Reading a nanobody interface on an I42 family protease inhibitor

A negatively charged glutamate sits on a strand of the target, within a site made mostly of strands and loops. The target is a protease inhibitor I42 family protein from Hyphomicrobiales, possibly just one domain of it, and the binder is a nanobody. Every structure and binding effect described here is a computational prediction, not a measurement.

Target sequence: MRALSACLLLAAAMLTAAGAKADAADQTLQLTVGQEAAIELEENPSTGYQWTIDARAGVNASILRITDRGFSRNADGKRLLGAPGIHRWSIAATSAGSASVTFVYRRSWEATPVRRHQVTVQAVAR

Starting nanobody: QVQLQESGGGLVQAGGSLRLSCTYSGQPFRDYSSGWFRQAPGKERETVATISAYDDAAQYADAVKGRFTISRDNAKDTVYLEMNSLKPEDTAVYYCASRPVGGSSLRYTNWGQGTQVTVSS

Backbone model:
């Protein structure tokens, strides 16, 4: 392997790119009306970042019920102090149809999120 | 499937420096959080440093804090471990590992082949 001597950590560029980043972790859920599913997202409250729902980005979101189930750190043994954990929600559709919700990862005092996560629900009647 | 290739290991005198590189291929780099792990002969593998793809936050084992720096370069799809003030007890095989973002697990599922670091006194 050639020497990678120019480790140009583009810290400023990384912050800028994070604000424009595509949402590669998007997911689609196929649910029966009333069926609950879990949404689990990595979160590190030690950094000030948290996931919140972007109410303006939802599509047909009135048919979705989302309940915040809280944050926990999975004790996987060899975790470093201050390592991230998992924030969990439950999600269900109250009627048949297609809907989506978008989560954004940001600090409460910053306007631009560094990550987005879209969940699309395709719900069928019982 | 993401593939990881480490480089930069070698022999160095105590007090010296090395930079390890881990280059990702096969899947988008920004979709993976990264870590460096090490295993010395007769010991269990241990976490050295981790870095989140979400916010670039880094965590370090106490034994390396202040001496090692983990970083990401999205332009080169590469994670680095800058190791300074090396000690003989840092001698180990160093492994790069990754885990996907947006999943329900924080386990590292993809591993490189390892690169040997040997620190002589």
């Amino acid at each position: 392997m050639r020497a990678l001597s120019a480790c140009l950590l583009l810290a400023a560029a990384m912050l800028t790119a994070a604000g424009a980043k595509a949402d590669a972790a998007d997911q689609t859920l196929q649910l029966t009306v009333g069926q609950e599913a879990a949404i689990e997202l990595e979160e590190n409250p030690s950094t000030g970042y948290q996931w919140t729902i972007d109410a303006r980005a939802g599509v047909n979101a009135s048919i979705l019920r989302i309940t915040d189930r809280g944050f926990s750190r999975n004790a996987d043994g060899k975790r470093l102090l201050g390592a991230p954990g998992i924030h969990r929600w439950s999600i269900a559709a109250t009627s048949a149809g297609s809907a989506s919700v978008t989560f954004v990862y940001r600090r409460s005092w910053e306007a631009t999120p560094v990550r987005r996560h879209q969940v699309t629900v395709q719900a069928v009647a019982r | 499937q993401v593939q990881l290739q480490e480089s930069g290991g070698g022999l160095v005198q105590a007090g010296g420096s090395l930079r390890l590189s881990c280059t990702y291929s096969g899947q988008p780099f920004r979709d993976y959080s990264s870590g460096w792990f090490r295993q010395a002969p007769g010991k269990e593998r241990e976490t050295v440093a981790t870095i989140s793809a979400y916010d670039d936050a880094a965590q370090y084992a106490d034994a390396v804090k202040g001496r090692f720096t983990i970083s990401r370069d999205n332009a080169k799809d590469t994670v680095y471990l800058e190791m300074n003030s090396l000690k003989p007890e840092d001698t180990a095989v160093y492994y790069c590992a990754s885990r996907p973002v947006g999943g329900s697990s924080l386990r590292y599922t993809n591993w490189g082949q390892g690169t040997q670091v040997t620190v002589s006194s």

Residues are numbered sequentially along each chain, not by an antibody scheme. Every replacement is in the nanobody, and each variant is built on and compared with the best design so far.

What happens when Val101 in CDR3 changes to Thr? Predicted affinity stays about level, and the starting design is kept. Valine only brushes the target's Ala25 and Arg115, while threonine grazes that strand glutamate, Glu42. The nanobody's Gly102 gains a backbone hydrogen bond to Glu42, without evident benefit.

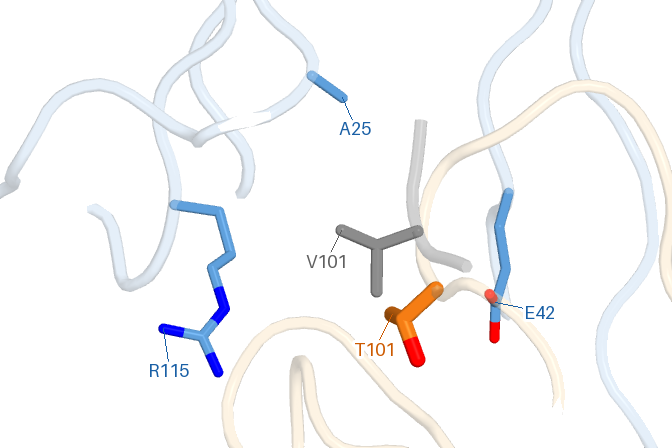
Val101 to Thr near target Ala25, Glu42 and Arg115, with the old side chain gray, the new one orange and target residues blue. These views use one predicted model apiece and draw its polar contacts as dashes; the description keeps to bonds found in a majority of the models.

How does the nanobody fare with Arg99 to Tyr and Arg107 to Leu, both in CDR3? The calculation strongly disfavors the pair and finds no reliable binding arrangement. Arg99 forms a salt bridge with target Glu42, whereas Arg107 hardly reaches target Asp76. Losing the bridge is a plausible cause, but the replacements are not separated here.

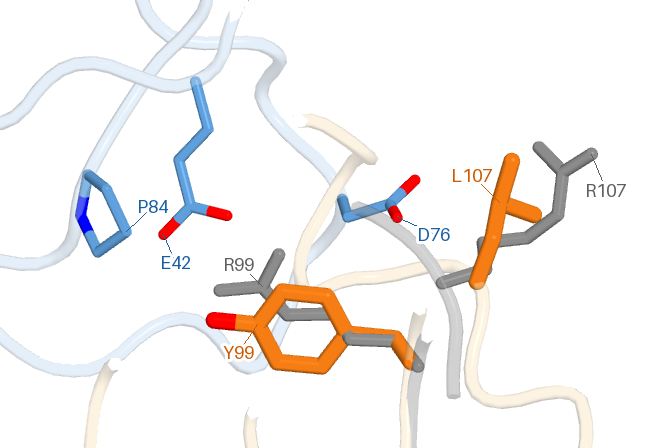
Arg99 to Tyr and Arg107 to Leu, overlaid on the earlier pose, with target Glu42, Asp76 and Pro84.

What about Arg99 to Lys alone? This variant is expected to be a weaker binder, and its position on the target is uncertain. Lysine keeps the positive charge, so the bridge to Glu42 may also depend on arginine's reach and its flat guanidinium group, which can engage both carboxylate oxygens.

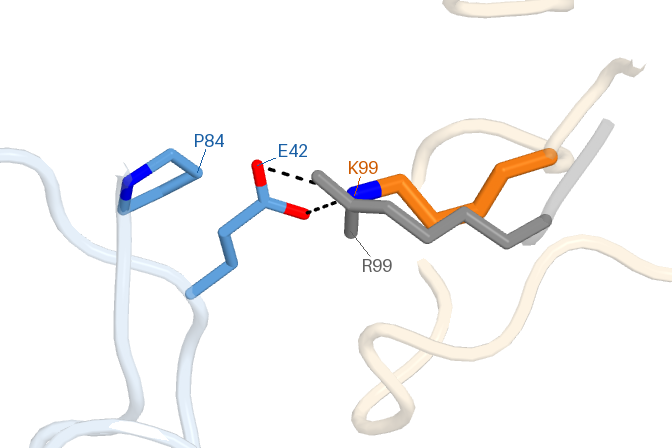
Arg99 to Lys with target Glu42 and Pro84.

What follows from Ser33 to Asp in CDR1? Predicted affinity falls, and no dependable pose emerges. Serine lies at the fringe of target Glu42, so aspartate probably brings two negative charges too close together.

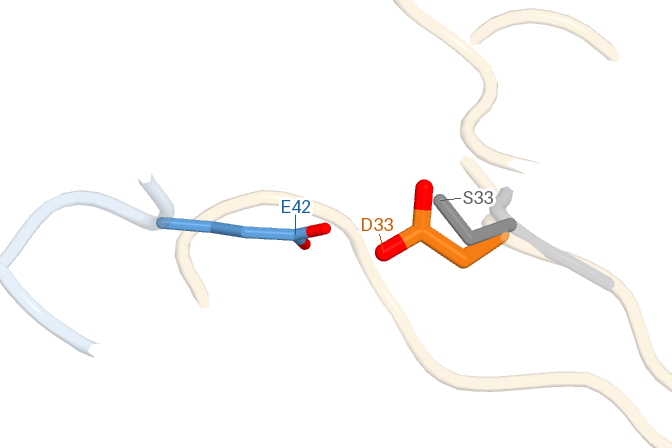
Ser33 to Asp, overlaid on the earlier pose, beside target Glu42.

How does Gly102 to Val in CDR3 turn out? It is favored by the calculation and becomes the best design so far. Glycine barely meets the target's Ala25 and Glu40, but valine rests against Ala25, Gln27, Leu41 and His117, suggesting that its nonpolar branch fills unused space. The nanobody also shifts: its Arg30 forms a salt bridge with target Asp23, Asp31 meets Ala25, and Ser33 hydrogen-bonds to Glu42. Its Ser104 and Leu106 give up packing against target Glu40 and Glu42, respectively.

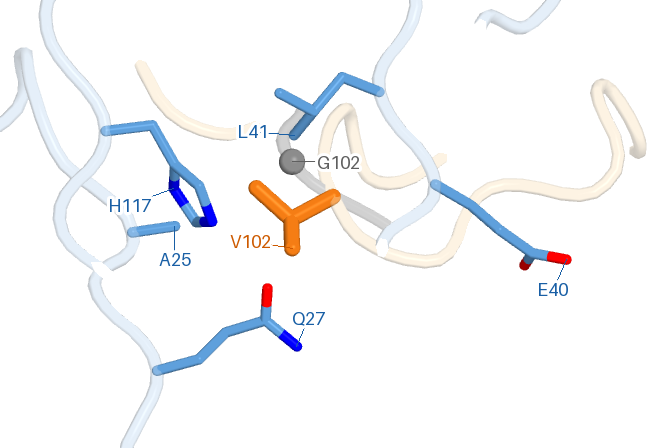
Gly102 to Val among target Ala25, Gln27, Glu40, Leu41 and His117.

With Val102 in place, what do Arg30 to Tyr and Ser33 to Asn do in CDR1? Predicted affinity drops sharply, leaving no trustworthy model of the complex. Tyrosine cannot reproduce the salt bridge to target Asp23, and the larger asparagine may not fit where serine bonds to Glu42. Arg30's backbone bond to target Arg115 is also at stake. Either replacement could be responsible.

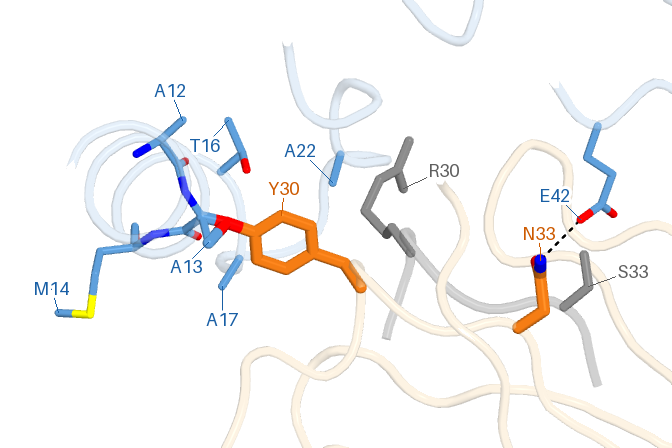
Arg30 to Tyr and Ser33 to Asn, with target Ala12, Ala13, Met14, Thr16, Ala17, Ala22 and Glu42.

What is the effect of Ser105 to Ile in CDR3? A much weaker binder is expected, with no convincing placement on the target. Serine only skims target Ile86, so its contacts do not explain the loss. A bulky, branched side chain may disturb the loop's shape.

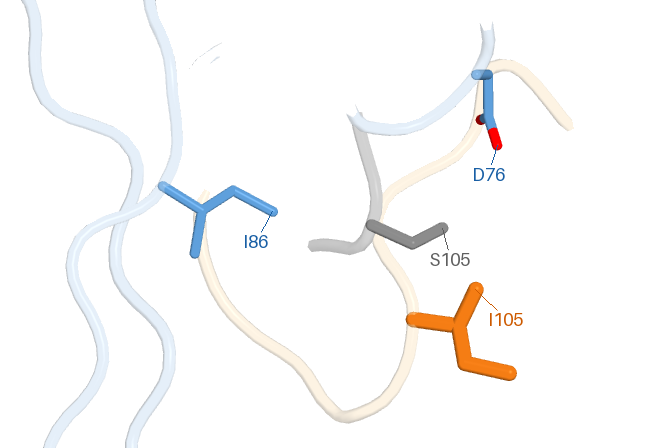
Ser105 to Ile, overlaid on the earlier pose, with target Asp76 and Ile86.

What does Val101 to Thr do now that its neighbor is Val102? Predicted affinity rises, and Thr101 is carried forward. Both valine and threonine lie against target Glu42 and share a backbone-to-backbone hydrogen bond with it, so the contacts leave the gain unexplained. The same replacement was neutral earlier, which suggests that its value depends on the surrounding loop and pose.

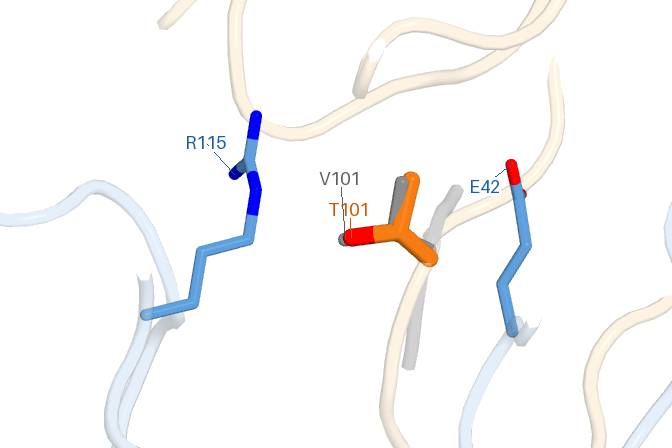
Val101 to Thr with target Glu42 and Arg115.

How does the calculation treat Leu106 to Ala in CDR3? It disfavors the variant heavily and cannot settle on a pose. In the best design so far, leucine nestles against the target's Glu40, Leu41, Glu42 and Ile86, and its backbone bonds to Glu40. Alanine could keep that bond, but its methyl group is probably too small to cover the patch.

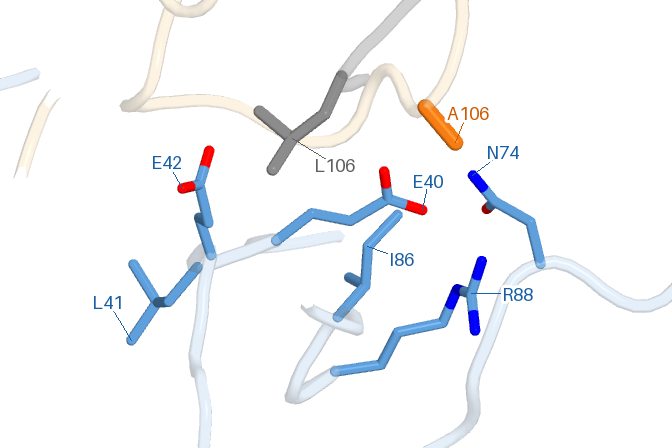
Leu106 to Ala, overlaid on the earlier pose, with target Glu40, Leu41, Glu42, Asn74, Ile86 and Arg88.

What if Val102 changes to Gly and Leu106 to Gly together? Predicted affinity falls steeply, and the binding mode is left unresolved. The pair removes valine's packing against target Leu41 and His117 along with leucine's broad contact, and may loosen CDR3. This agrees with the earlier single replacements at both positions.

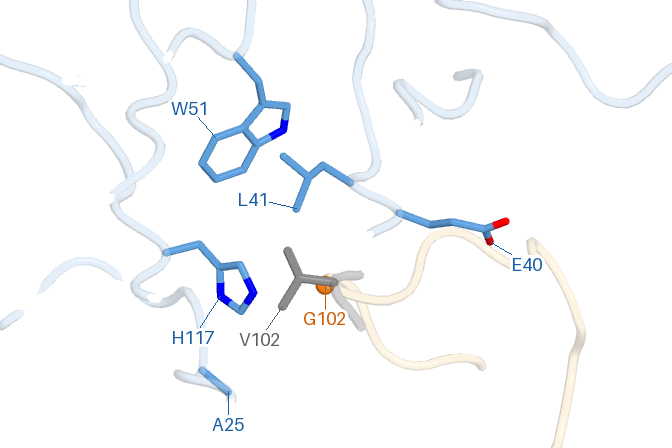
Val102 to Gly, overlaid on the earlier pose, with target Ala25, Glu40, Leu41, Trp51 and His117.

Where does Ser105 to Pro lead? It is disfavored by the calculation. Both residues merely graze target Glu40, so the contacts offer no explanation. Proline, like isoleucine, restricts the backbone more than serine does, and the loop may need that freedom.

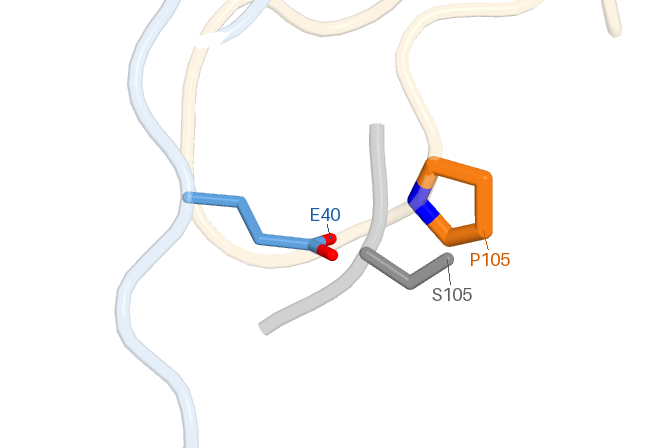
Ser105 to Pro beside target Glu40.

What comes of Thr101 to Gly with Val102 to Ser? The result is expected to be a weaker binder. Gly101 keeps the backbone bond to target Glu42 but loses the packing there. Ser102 hydrogen-bonds to target His117 and the Ala25 backbone, and still touches His117, but leaves Leu41. In CDR2, Ala53 and Asp55 gain bonds to target Glu42 and Tyr105, respectively, while Ser52 loses its bond to Glu42. The added polar contacts apparently fail to repay the lost packing, though neither replacement can be singled out.

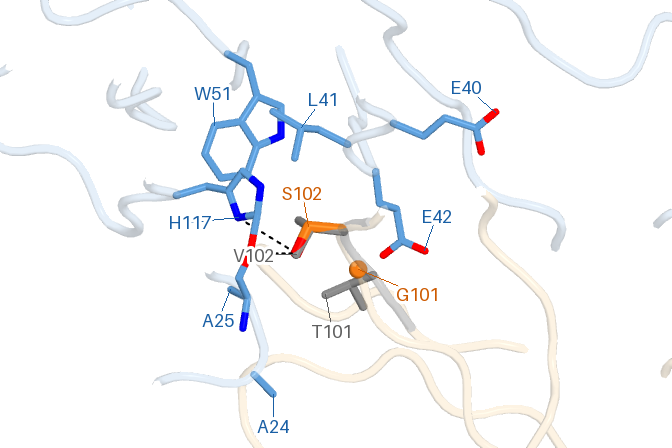
Thr101 to Gly and Val102 to Ser, with target Ala24, Ala25, Glu40, Leu41, Glu42, Trp51 and His117.

How do Tyr54 to Ile in CDR2 and Ser104 to Thr in CDR3 fare together? A stronger binder is expected, and both are kept. Isoleucine retains tyrosine's packing against target Glu42, Tyr105 and Arg115, trading Trp51 for Glu43. Thr104 gives up serine's hydrogen bond to target Gln27 and lightly touches Gln27, Leu29, Ala38 and Glu40. The pose shifts, bringing the nanobody's Thr47, Thr50 and Arg99 against target Leu81, Gly82 and Pro84, respectively, while its Gln59 leaves Ala83. Better seating may account for the gain, but neither replacement can be credited alone.

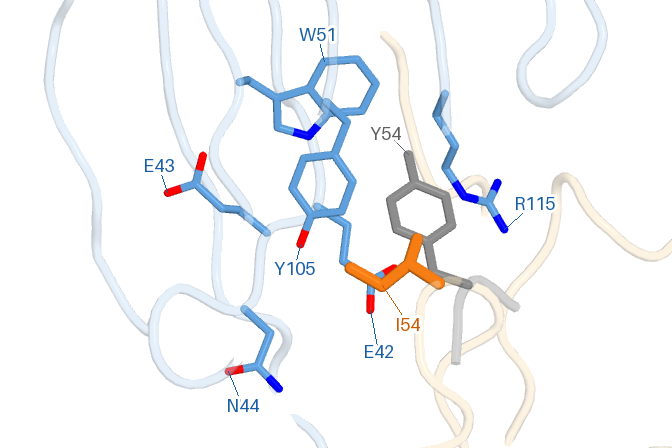
Tyr54 to Ile among target Glu42, Glu43, Asn44, Trp51, Tyr105 and Arg115.

What happens with Ile54 to Asn? Predicted affinity falls. Asparagine still lies against target Tyr105 and Arg115 and adds hydrogen bonds to Arg115 and the Glu42 backbone, but loses the packing on Glu42 and Glu43. The nanobody's Arg30 also reaches target Ala22, and its Asp55 meets Tyr49 and bonds to Tyr105. Nonpolar coverage seems to matter more here, perhaps because burying an amide means stripping away its water.

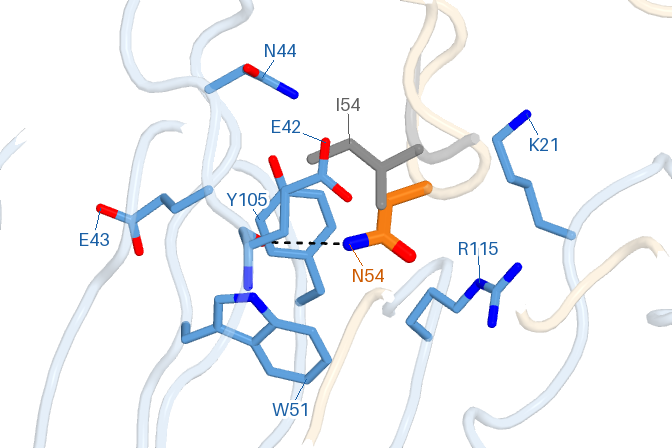
Ile54 to Asn with target Lys21, Glu42, Glu43, Asn44, Trp51, Tyr105 and Arg115.

What does Gly103 to Asn do in CDR3? The calculation shows no clear preference, so glycine stays. Both residues make a backbone-to-backbone hydrogen bond with target Glu40, which needs no particular side chain. The pose shifts in an apparently even exchange: the nanobody's Thr47 moves from target Leu81 to Leu80, and its Asp55 gains target Thr47 and Tyr49, while its Thr50 and Ile54 leave Gly82 and Glu43.

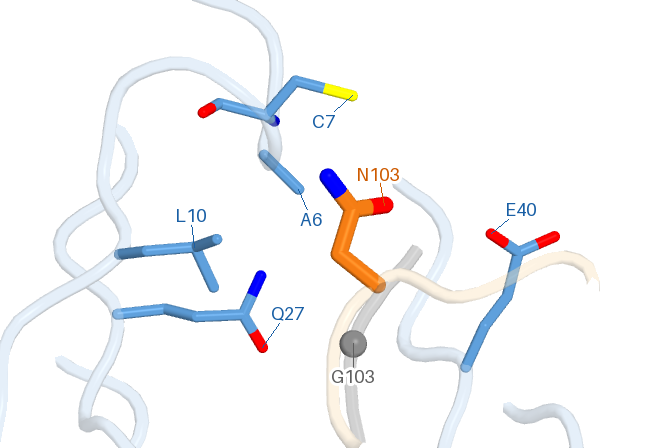
Gly103 to Asn with target Ala6, Cys7, Leu10, Gln27 and Glu40.

The best design overall carries Tyr54 to Ile, Val101 to Thr, Gly102 to Val and Ser104 to Thr. It is expected to be a much stronger binder than the starting nanobody, and its interface is modelled with confidence.

Final nanobody: QVQLQESGGGLVQAGGSLRLSCTYSGQPFRDYSSGWFRQAPGKERETVATISAIDDAAQYADAVKGRFTISRDNAKDTVYLEMNSLKPEDTAVYYCASRPTVGTSLRYTNWGQGTQVTVSS

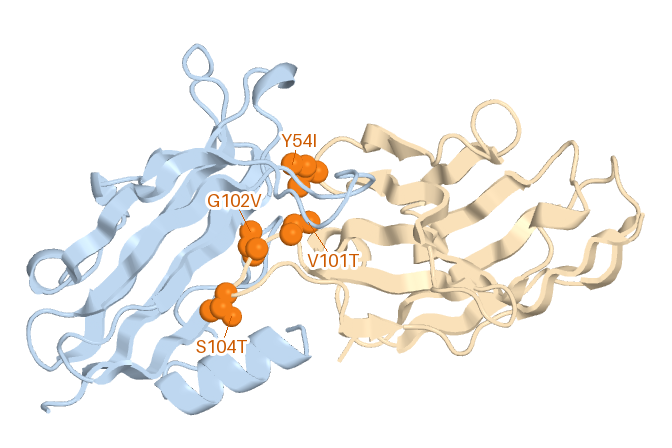
The whole final complex, with the target pale blue, the nanobody pale orange and the side chains that differ from the start as orange spheres.

The predictions favor a binder organized around target Glu42, with Arg99 supplying a salt bridge, Ser33 and Ser52 supplying hydrogen bonds, and Thr101 lying against it. The backbones of nanobody residues 101, 103 and 106 bond to the target's Glu40 to Glu42 strand, while those of Arg30 and Ala53 bond to target Arg115. Around these, the predictions favor nonpolar side chains: Val102 by target Leu41 and His117, Leu106 across the strand and Ile86, and Ile54 against Tyr105 and Arg115. They disfavor replacing Arg99 even with lysine, placing a negative charge at 33, shrinking Leu106, putting isoleucine or proline at 105, and trading packing for extra hydrogen bonds at 54 or at 101 and 102 together.